Mutating an antibody Fv against a DprA winged helix domain

The target, a DprA winged helix domain-containing protein from Chloroflexota, has the sequence MPRREWSRPFPEIKAQILRVLQTDTAHSSDTLVQATGLPFEDVISALRMLRHSGELDFEPEWAGEGVMSAAHNVRLREPNPSSQDH

The starting Fv has the sequence VH: QVQLQQSGAELVKPGASVKLSCKASGYTFTRYDMNWVRQRPEQGLEWIGWIWPRFDMTQYNEKFKGKATLTTDTSSSTAYMQLSRLTSEDSAVYFCARTQGVNLFAYWGQGTLVTVSA VL: DIVMTQSPATLSVTPGDRVSLSCRASQSISNFLHWYQQKSHESPRLLIKYASQSVSGIPSRFSGSGSGSDFTLSINSVEPEDVGVYYCQNALSTSATFGAGTKLELK

Predicted structure:
């Protein structure tokens, strides 16, 4: 997987995105760019990585050829209720 | 309703360490990050850092790296801040504040006065 | 990093005055700016969120305006209980920096 040129260290980008999502408000890639001040490319790339690692979820919008142009309904992935029962 | 109850005032000598606490109630403790803010005498508010128990993440203001260490105890819904190698410059009131989304500090503890005196 | 500059440092007022407190960011923060009030010996209190949005329980005489890098907190008829220090805060998730504050006092 090619290494991306991040505008700042990835752990910082990850934390910035996740912190915005601790609200009940629905988010998109656009609202995350606004709330974090991160470049669009960093937000898009990080969202894909964090969804893959299971930390958040969203509905992708594709511009073709595997190019994600937006993400919708971005939210933290909730723990599985059956595994957290008790 | 959300409440943040902080530990009592501390009087300590230079070079010592202190551990301040912030006990949270009225919400799911791990759901939100917790922030710490310093206010030195006759000065403004300085953000120290935050800790988010759910993701075991912290971020510190660069100014406070090596000075402050943030931890939590989720079983008691309590956030802690340890301040190390204290000097007179660390004499201040320290607040905890719960963030909500984009650094919105809607809930504050009552503050803990730390006095560093020889 | 983003520097928040508040002016004036101190504002002496008479009850009933309309006042405006200025906050400038060193770079654009869009509308990610919050205002807090701190009375003597108290914790800060949230007054205005996202530059201009009202907060439940805050008197309607408080309002906020601005976007980008220039922001204003307005009190349209100052009351004696409004004495205190007012802080603006950069709310972008990259940092939570505060201005130095504007002290509001009675003449």
């Amino acid at each position: 997987m090619p290494r991306r040129e991040w505008s700042r260290p990835f752990p910082e980008i990850k934390a910035q995105i996740l912190r915005v999502l601790q609200t009940d408000t629905a988010h998109s890639s656009d609202t995350l760019v606004q709330a974090t001040g991160l470049p669009f490319e960093d937000v898009i790339s990080a969202l894909r990585m964090l969804r893959h690692s299971g930390e958040l979820d969203f509905e992708p919008e594709w511009a073709g050829e595997g190019v994600m142009s937006a993400a919708h309904n971005v939210r933290l992935r909730e723990p599985n209720p059956s595994s957290q029962d008790h | 309703q959300v409440q943040l109850q902080q530990s009592g005032a501390e009087l300590v000598k230079p070079g010592a360490s202190v551990k301040l606490s912030c006990k949270a109630s009225g919400y799911t403790f791990t759901r939100y990050d917790m922030n710490w803010v310093r206010q030195r005498p006759e000065q403004g508010l300085e953000w120290i850092g935050w800790i988010w128990p759910r993701f075991d993440m912290t971020q510190y203001n660069e100014k406070f790296k090596g000075k402050a260490t943030l931890t939590t105890d989720t079983s008691s819904s309590t956030a802690y801040m340890q301040l190390s190698r204290l000097t007179s410059e660390d004499s201040a009131v320290y607040f905890c504040a719960r963030t909500q989304g984009v650094n919105l500090f809607a809930y504050w503890g009552q503050g803990t006065l730390v006095t560093v005196s020889a | 990093d983003i520097v928040m500059t508040q002016s004036p440092a101190t504002l002496s007022v008479t009850p009933g005055d309309r006042v405006s407190l200025s906050c400038r960011a060193s770079q654009s923060i869009s509308n990610f700016l919050h205002w807090y009030q701190q009375k003597s010996h108290e914790s800060p209190r949230l007054l205005i969120k996202y530059a201009s949005q009202s907060v439940s329980g805050i008197p309607s005489r408080f309002s906020g305006s601005g976007s980008g890098s220039d922001f204003t907190l307005s009190i349209n008829s100052v009351e004696p209980e409004d004495v205190g220090v007012y802080y603006c805060q950069n709310a972008l998730s990259t940092s939570a920096t505060f201005g130095a504050g504007t002290k509001l006092e009675l003449k």

Numbering is sequential along each chain; H: and L: mark the antibody's heavy and light chains, and target residues have no prefix. The site is largely helical, running from Ala15 to Gln22 and taking in Gln34, Ala35 and the loop around Leu76. Initially, H:Asp33 forms a salt bridge with Arg19 and hydrogen bonds with Gln22, H:Trp50 and H:Trp52 lie against the first helical stretch, and the light chain meets Gln16, Gln34 and Ala35.

All structures and affinities here are predictions, with no experiment behind them. Each step is compared with the reference, the best design up to that point.

Once H:Arg31Pro is introduced, the binder is predicted to bind much more loosely. Both residues only graze Gln22, so the contacts do not explain the loss. Proline may constrain CDR-H1 unfavorably, and it also removes a positive charge. The reference stands.

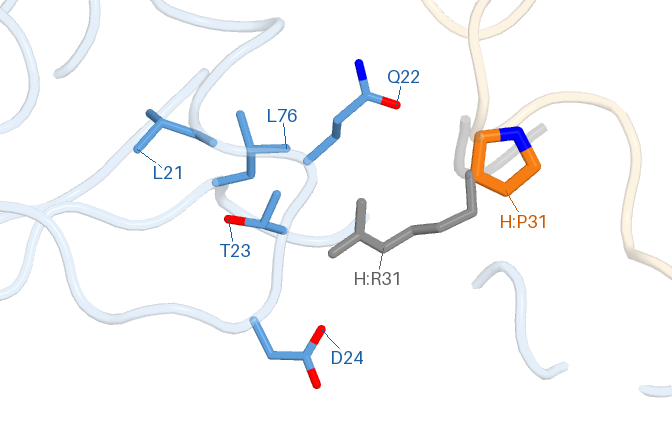
H:Arg31Pro near Gln22 and Asp24, with the old side chain gray, the new one orange and target residues blue. These views use one predicted model apiece and draw its polar contacts as dashes; the text follows the consensus of the predictions, so the two can differ.

The next variant combines H:Tyr32Leu and L:Ser93Thr; predicted affinity increases relative to the reference. Leucine takes over tyrosine's contact with Gln22. In CDR-L3, threonine keeps serine's backbone hydrogen bond with Ala35 and adds a hydrogen bond to Gln16, as does H:Gln59. H:Val102 shifts from Val20 to Ala35, and L:Thr94 reaches Arg8. Better engagement of Gln16 is a plausible cause, though neither mutation is isolated. Both enter the reference.

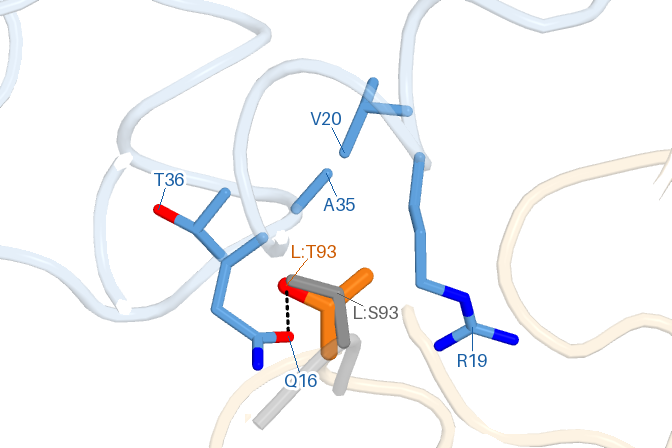
L:Ser93Thr with Gln16, Arg19 and Ala35.

Under H:Phe55Leu, computed affinity moves sharply downward. The CDR-H2 phenylalanine rests against Leu18 and Leu76, whereas the variant cannot be placed reliably on the target. Leucine is also hydrophobic, so its shape may suit this patch poorly. Phenylalanine stays.

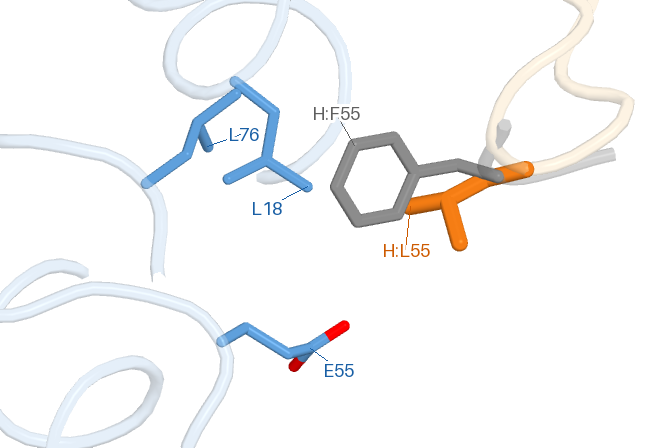
H:Phe55Leu, laid onto the reference pose, with Leu18 and Leu76.

With L:Phe32Tyr in place, the binder is expected to hold the target more tightly. Both rings lie against Gln34 and Ala35. The added hydroxyl may suit this partly polar surface, but no new contact accounts for the gain. This variant becomes the reference.

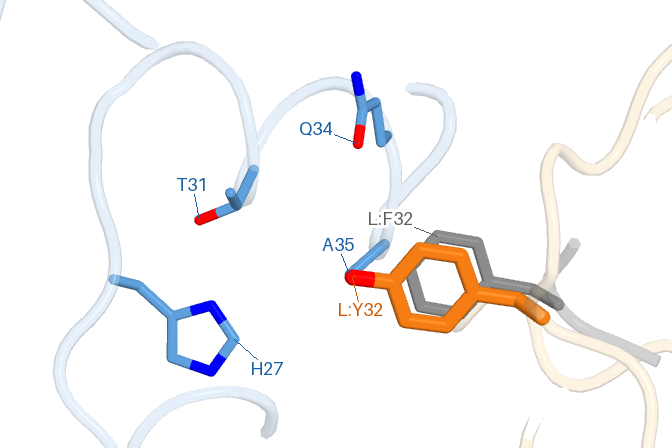
L:Phe32Tyr beside Gln34 and Ala35.

A further step pairs H:Arg31Ser with H:Leu32Tyr; modelled affinity falls far below the reference, and no dependable pose emerges. In the reference, H:Arg31 now forms salt bridges with Asp24 and Glu78, which short, neutral serine cannot replace. Tyrosine was accommodated against Gln22 at the start, making the lost arginine the likelier cause, although the pair leaves this unresolved. Neither is kept.

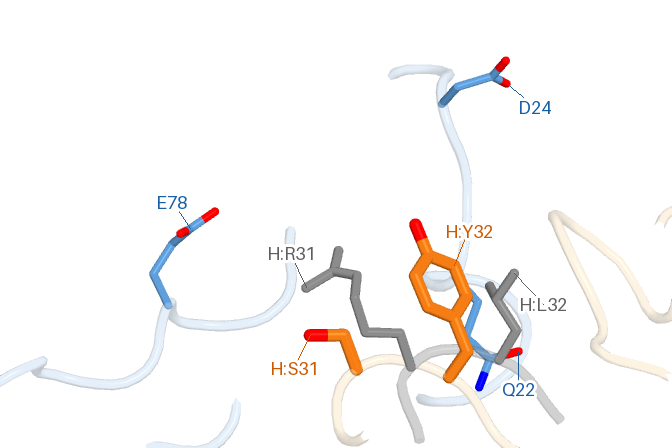
H:Arg31Ser and H:Leu32Tyr with Gln22, Asp24 and Glu78.

Under L:Thr93Lys, predicted affinity drops steeply. Threonine bonds to Gln16 and the Ala35 backbone, while lysine finds no lasting contact. The hydrogen bonds from H:Gln59 to Gln16 and from H:Asn103 to Arg19 also disappear. A long, positive side chain probably fits badly so close to Arg19. Threonine is retained.

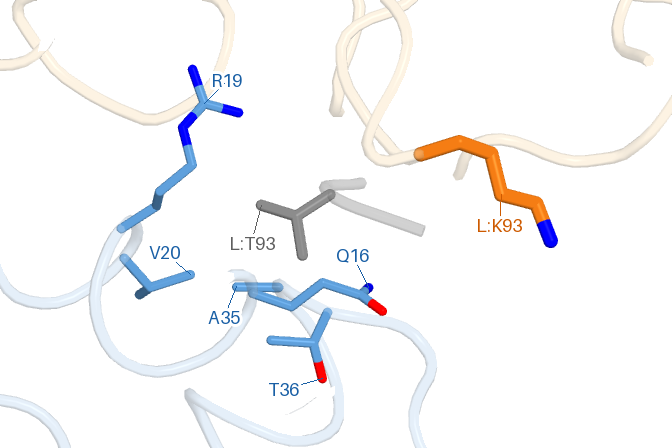
L:Thr93Lys among Gln16, Arg19 and Ala35.

Once H:Gly101Pro is made, computed binding is far weaker. Either residue merely brushes Thr23, but H:Asp33 loses its backbone hydrogen bond to Gln22, and H:Val102 leaves Ala35 for Arg19. CDR-H3 may need a backbone conformation that glycine allows and proline forbids. The reference is unchanged.

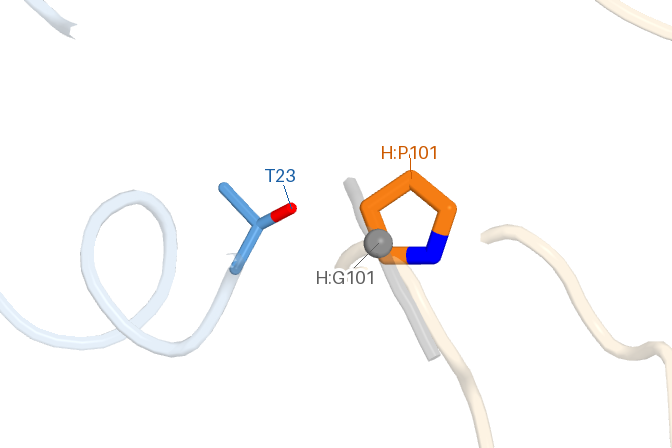
H:Gly101Pro next to Thr23.

The following variant carries H:Leu32Lys and L:Ala91Phe; expected affinity is greatly decreased. Lysine exchanges leucine's packing on Gln22 for a hydrogen bond to its backbone. Phenylalanine loses alanine's faint contact with Ala35, from which L:Leu92 and H:Val102 also withdraw, and H:Gln59 releases Gln16. The bulky ring may disturb the loops around Ala35, but lysine could share the responsibility. Both are dropped.

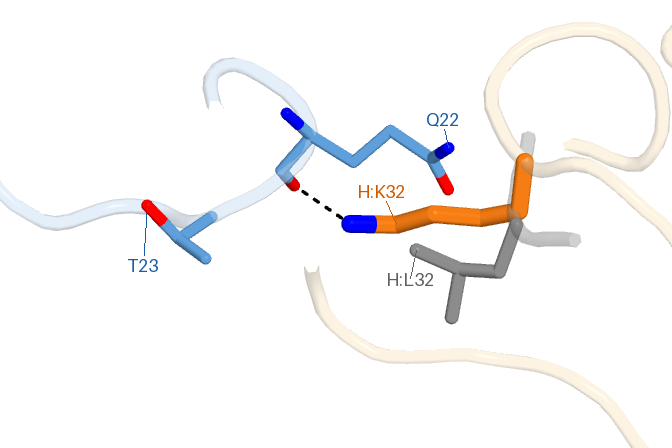
H:Leu32Lys with Gln22 and Thr23.

Under H:Trp50Asp and H:Trp52Leu, modelled affinity moves far downward, and the binding pose becomes uncertain. H:Trp50 covers Ala15 and Arg19, while H:Trp52 spans Leu18, Arg19, Gln22 and Leu76. Smaller side chains presumably cannot replace these broad surfaces, even though aspartate complements arginine in charge. The tryptophans remain.

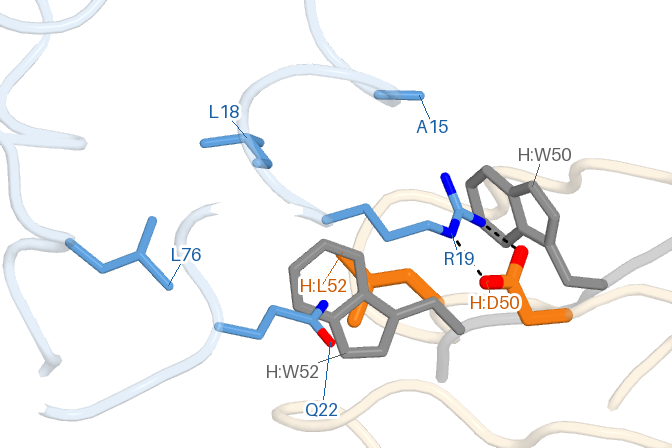
H:Trp50Asp and H:Trp52Leu with Ala15, Leu18, Arg19, Gln22 and Leu76.

With H:Thr99Val and H:Val102Tyr together, the binder is predicted to bind much more loosely. The original CDR-H3 residues touch Gln22 and Ala35, respectively, and the variant has no trustworthy pose. Either the lost threonine hydroxyl or the bulk of tyrosine could be responsible. The pair is set aside.

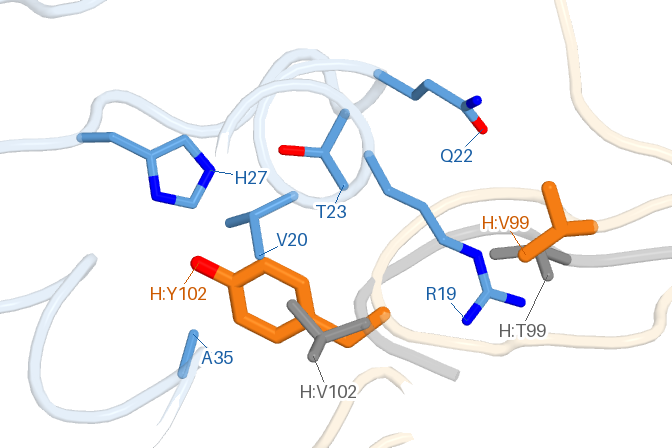
H:Thr99Val and H:Val102Tyr near Val20, Gln22 and Ala35.

Another variant joins H:Phe55Ile to L:Leu92Gln; computed affinity rises above the reference. Isoleucine keeps the contact with Leu18 but gives up Leu76. Glutamine still lies against Ala35, and its amide adds a hydrogen bond to the Gln34 backbone that leucine's side chain cannot make. L:Ser30 now meets Gln34 and H:Val102 regains Val20, while H:Met57 loses a contact with Lys14. Given the earlier leucine result, H:55 may be sensitive to branching, or glutamine may offset a cost there. Both mutations are carried forward.

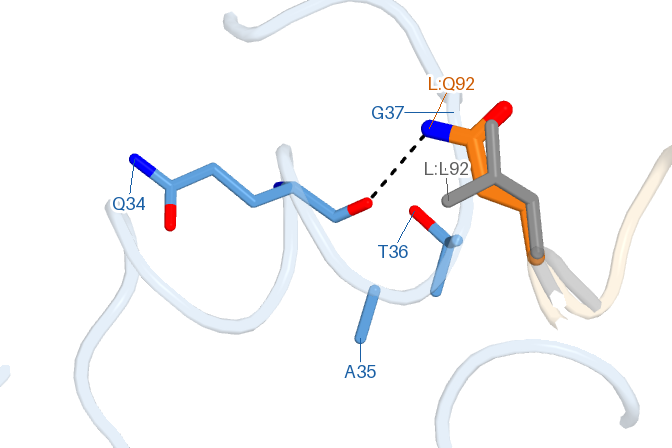
L:Leu92Gln beside Gln34, Ala35 and Thr36.

Under H:Trp50Gln, predicted affinity declines steeply, leaving no reliable pose. This single mutation shows that removing the ring over Ala15 and Arg19 is costly even with H:Trp52 intact. Like aspartate, glutamine probably offers too little nonpolar surface. It is not adopted.

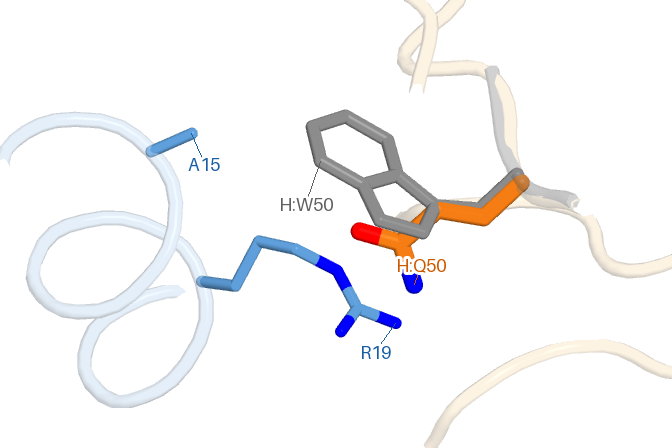
H:Trp50Gln, laid onto the reference pose, with Ala15 and Arg19.

Once L:Ser30Thr and L:Thr93Asn are introduced, modelled binding is much looser. The new threonine adds a hydrogen bond to the Gln34 backbone. Asparagine keeps the bonds to the Gln16 and Ala35 backbones and gains one to Arg19, but loses the packing and the other hydrogen bond with Gln16. H:Gln59, H:Thr99 and H:Val102 also lose contacts. The new bonds apparently fail to compensate, though the cost cannot be assigned to one mutation. The reference holds.

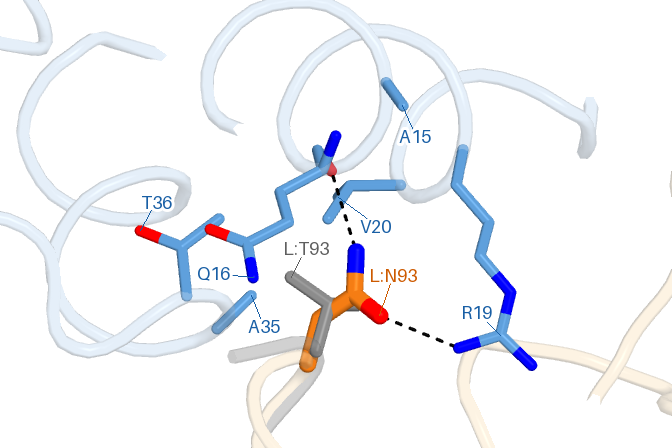
L:Thr93Asn with Gln16, Arg19 and Ala35.

The next step combines H:Asn103Val and L:Tyr32His; expected affinity is far below the reference, with no well-defined pose. Valine cannot reproduce asparagine's hydrogen bond to Arg19, and histidine offers Gln34 and Ala35 a smaller, more polar ring. Either could matter, and neither is retained.

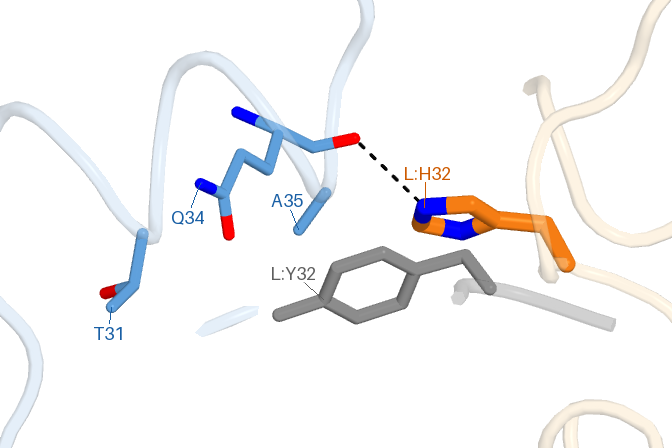
L:Tyr32His near Thr31, Gln34 and Ala35.

Under H:Val102Leu and L:Gln92Pro, computed affinity moves sharply downward. Leucine keeps Val20 but trades Ala35 for Thr23, and proline loses glutamine's contacts with both Gln34 and Ala35. H:Asp33, H:Gln59 and H:Thr99 each give up an interaction too, suggesting that the disturbance spreads across the interface. Both mutations are discarded.

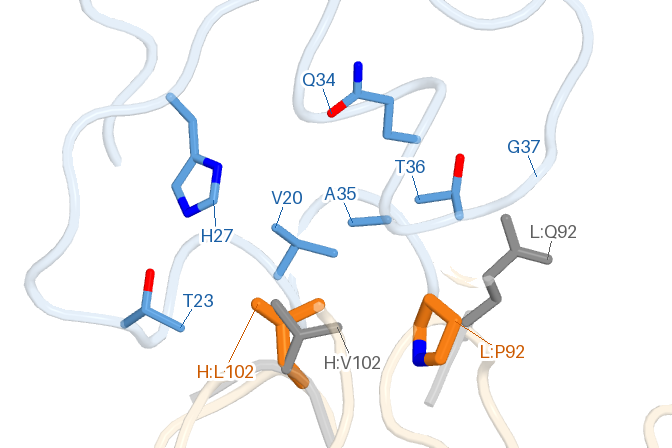
H:Val102Leu and L:Gln92Pro with Val20, Thr23, Gln34 and Ala35.

With L:Ser30Asn, the binder is predicted to bind about as before. Both small polar residues rest against Gln34, so this CDR-L1 position appears to have some latitude. The reference keeps serine.

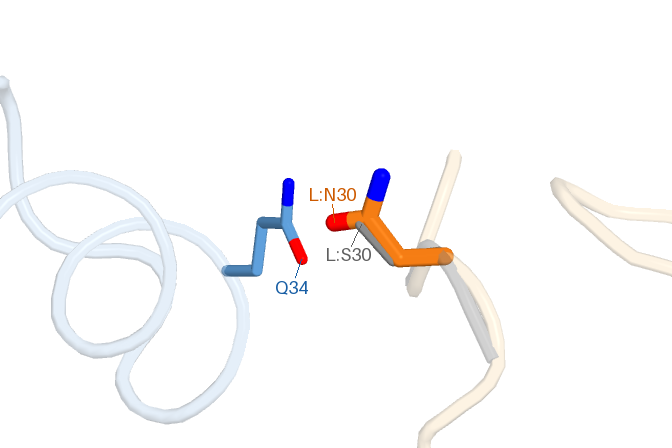
L:Ser30Asn beside Gln34.

Another variant bears H:Trp52Gln alone; modelled affinity is greatly decreased. Glutamine hydrogen bonds to Gln22 but forfeits the ring's packing against Leu18, Arg19, Gln22 and Leu76. H:Arg54 also releases Leu76 and the Arg77 backbone, and H:Asp33 loses its backbone bond to Gln22. The ring therefore seems to support its neighbors as well as cover the target, and it is kept.

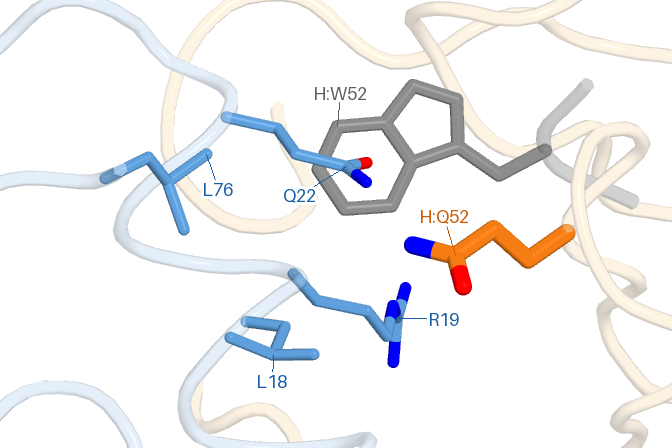
H:Trp52Gln with Leu18, Arg19, Gln22 and Leu76.

The best design overall carries H:Tyr32Leu, H:Phe55Ile, L:Phe32Tyr, L:Leu92Gln and L:Ser93Thr. It has a confidently modelled interface and is predicted to bind far better than the starting Fv.

Its sequence is VH: QVQLQQSGAELVKPGASVKLSCKASGYTFTRLDMNWVRQRPEQGLEWIGWIWPRIDMTQYNEKFKGKATLTTDTSSSTAYMQLSRLTSEDSAVYFCARTQGVNLFAYWGQGTLVTVSA VL: DIVMTQSPATLSVTPGDRVSLSCRASQSISNYLHWYQQKSHESPRLLIKYASQSVSGIPSRFSGSGSGSDFTLSINSVEPEDVGVYYCQNAQTTSATFGAGTKLELK

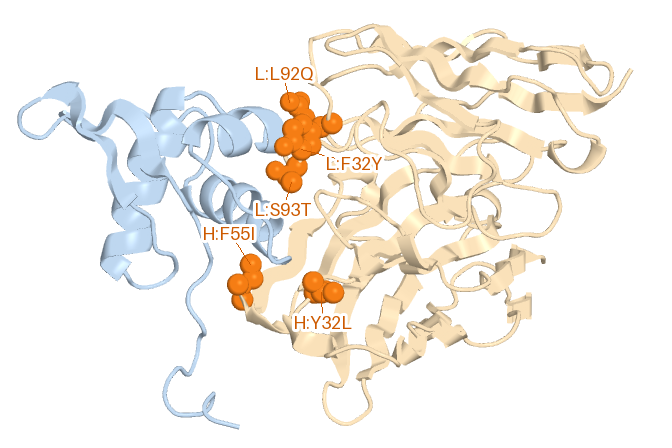
The final complex, with the target pale blue, the binder pale orange and side chains that differ from the start as orange spheres.

The predictions favor tryptophans at H:50 and H:52, covering Ala15, Leu18, Arg19 and Leu76. Polar partners surround Arg19, namely H:Asp33, H:Asn35 and H:Asn103, while H:Arg31 and H:Arg54 supply positive charge near Glu78. Leucine at H:32 against Gln22, isoleucine at H:55 against Leu18 and compact valine at H:102 against Val20 and Ala35 complete the main heavy-chain packing.

On the light chain, they favor tyrosine at L:32 over Gln34 and Ala35, glutamine at L:92 to reach the Gln34 backbone, and threonine at L:93 to link Gln16 with Ala35, beside L:Thr94 bonding to Thr36. Of the adopted mutations, only the tyrosine is supported in isolation. L:30 accepts serine or asparagine.

The predictions disfavor replacing either tryptophan with a smaller polar residue, proline at H:31 or H:101, leucine at H:55 and lysine at L:93. Paired mutations also suggest caution with added bulk at L:91 or H:102 and with proline at L:92. New hydrogen bonds appear useful here only when the surrounding packing is largely preserved.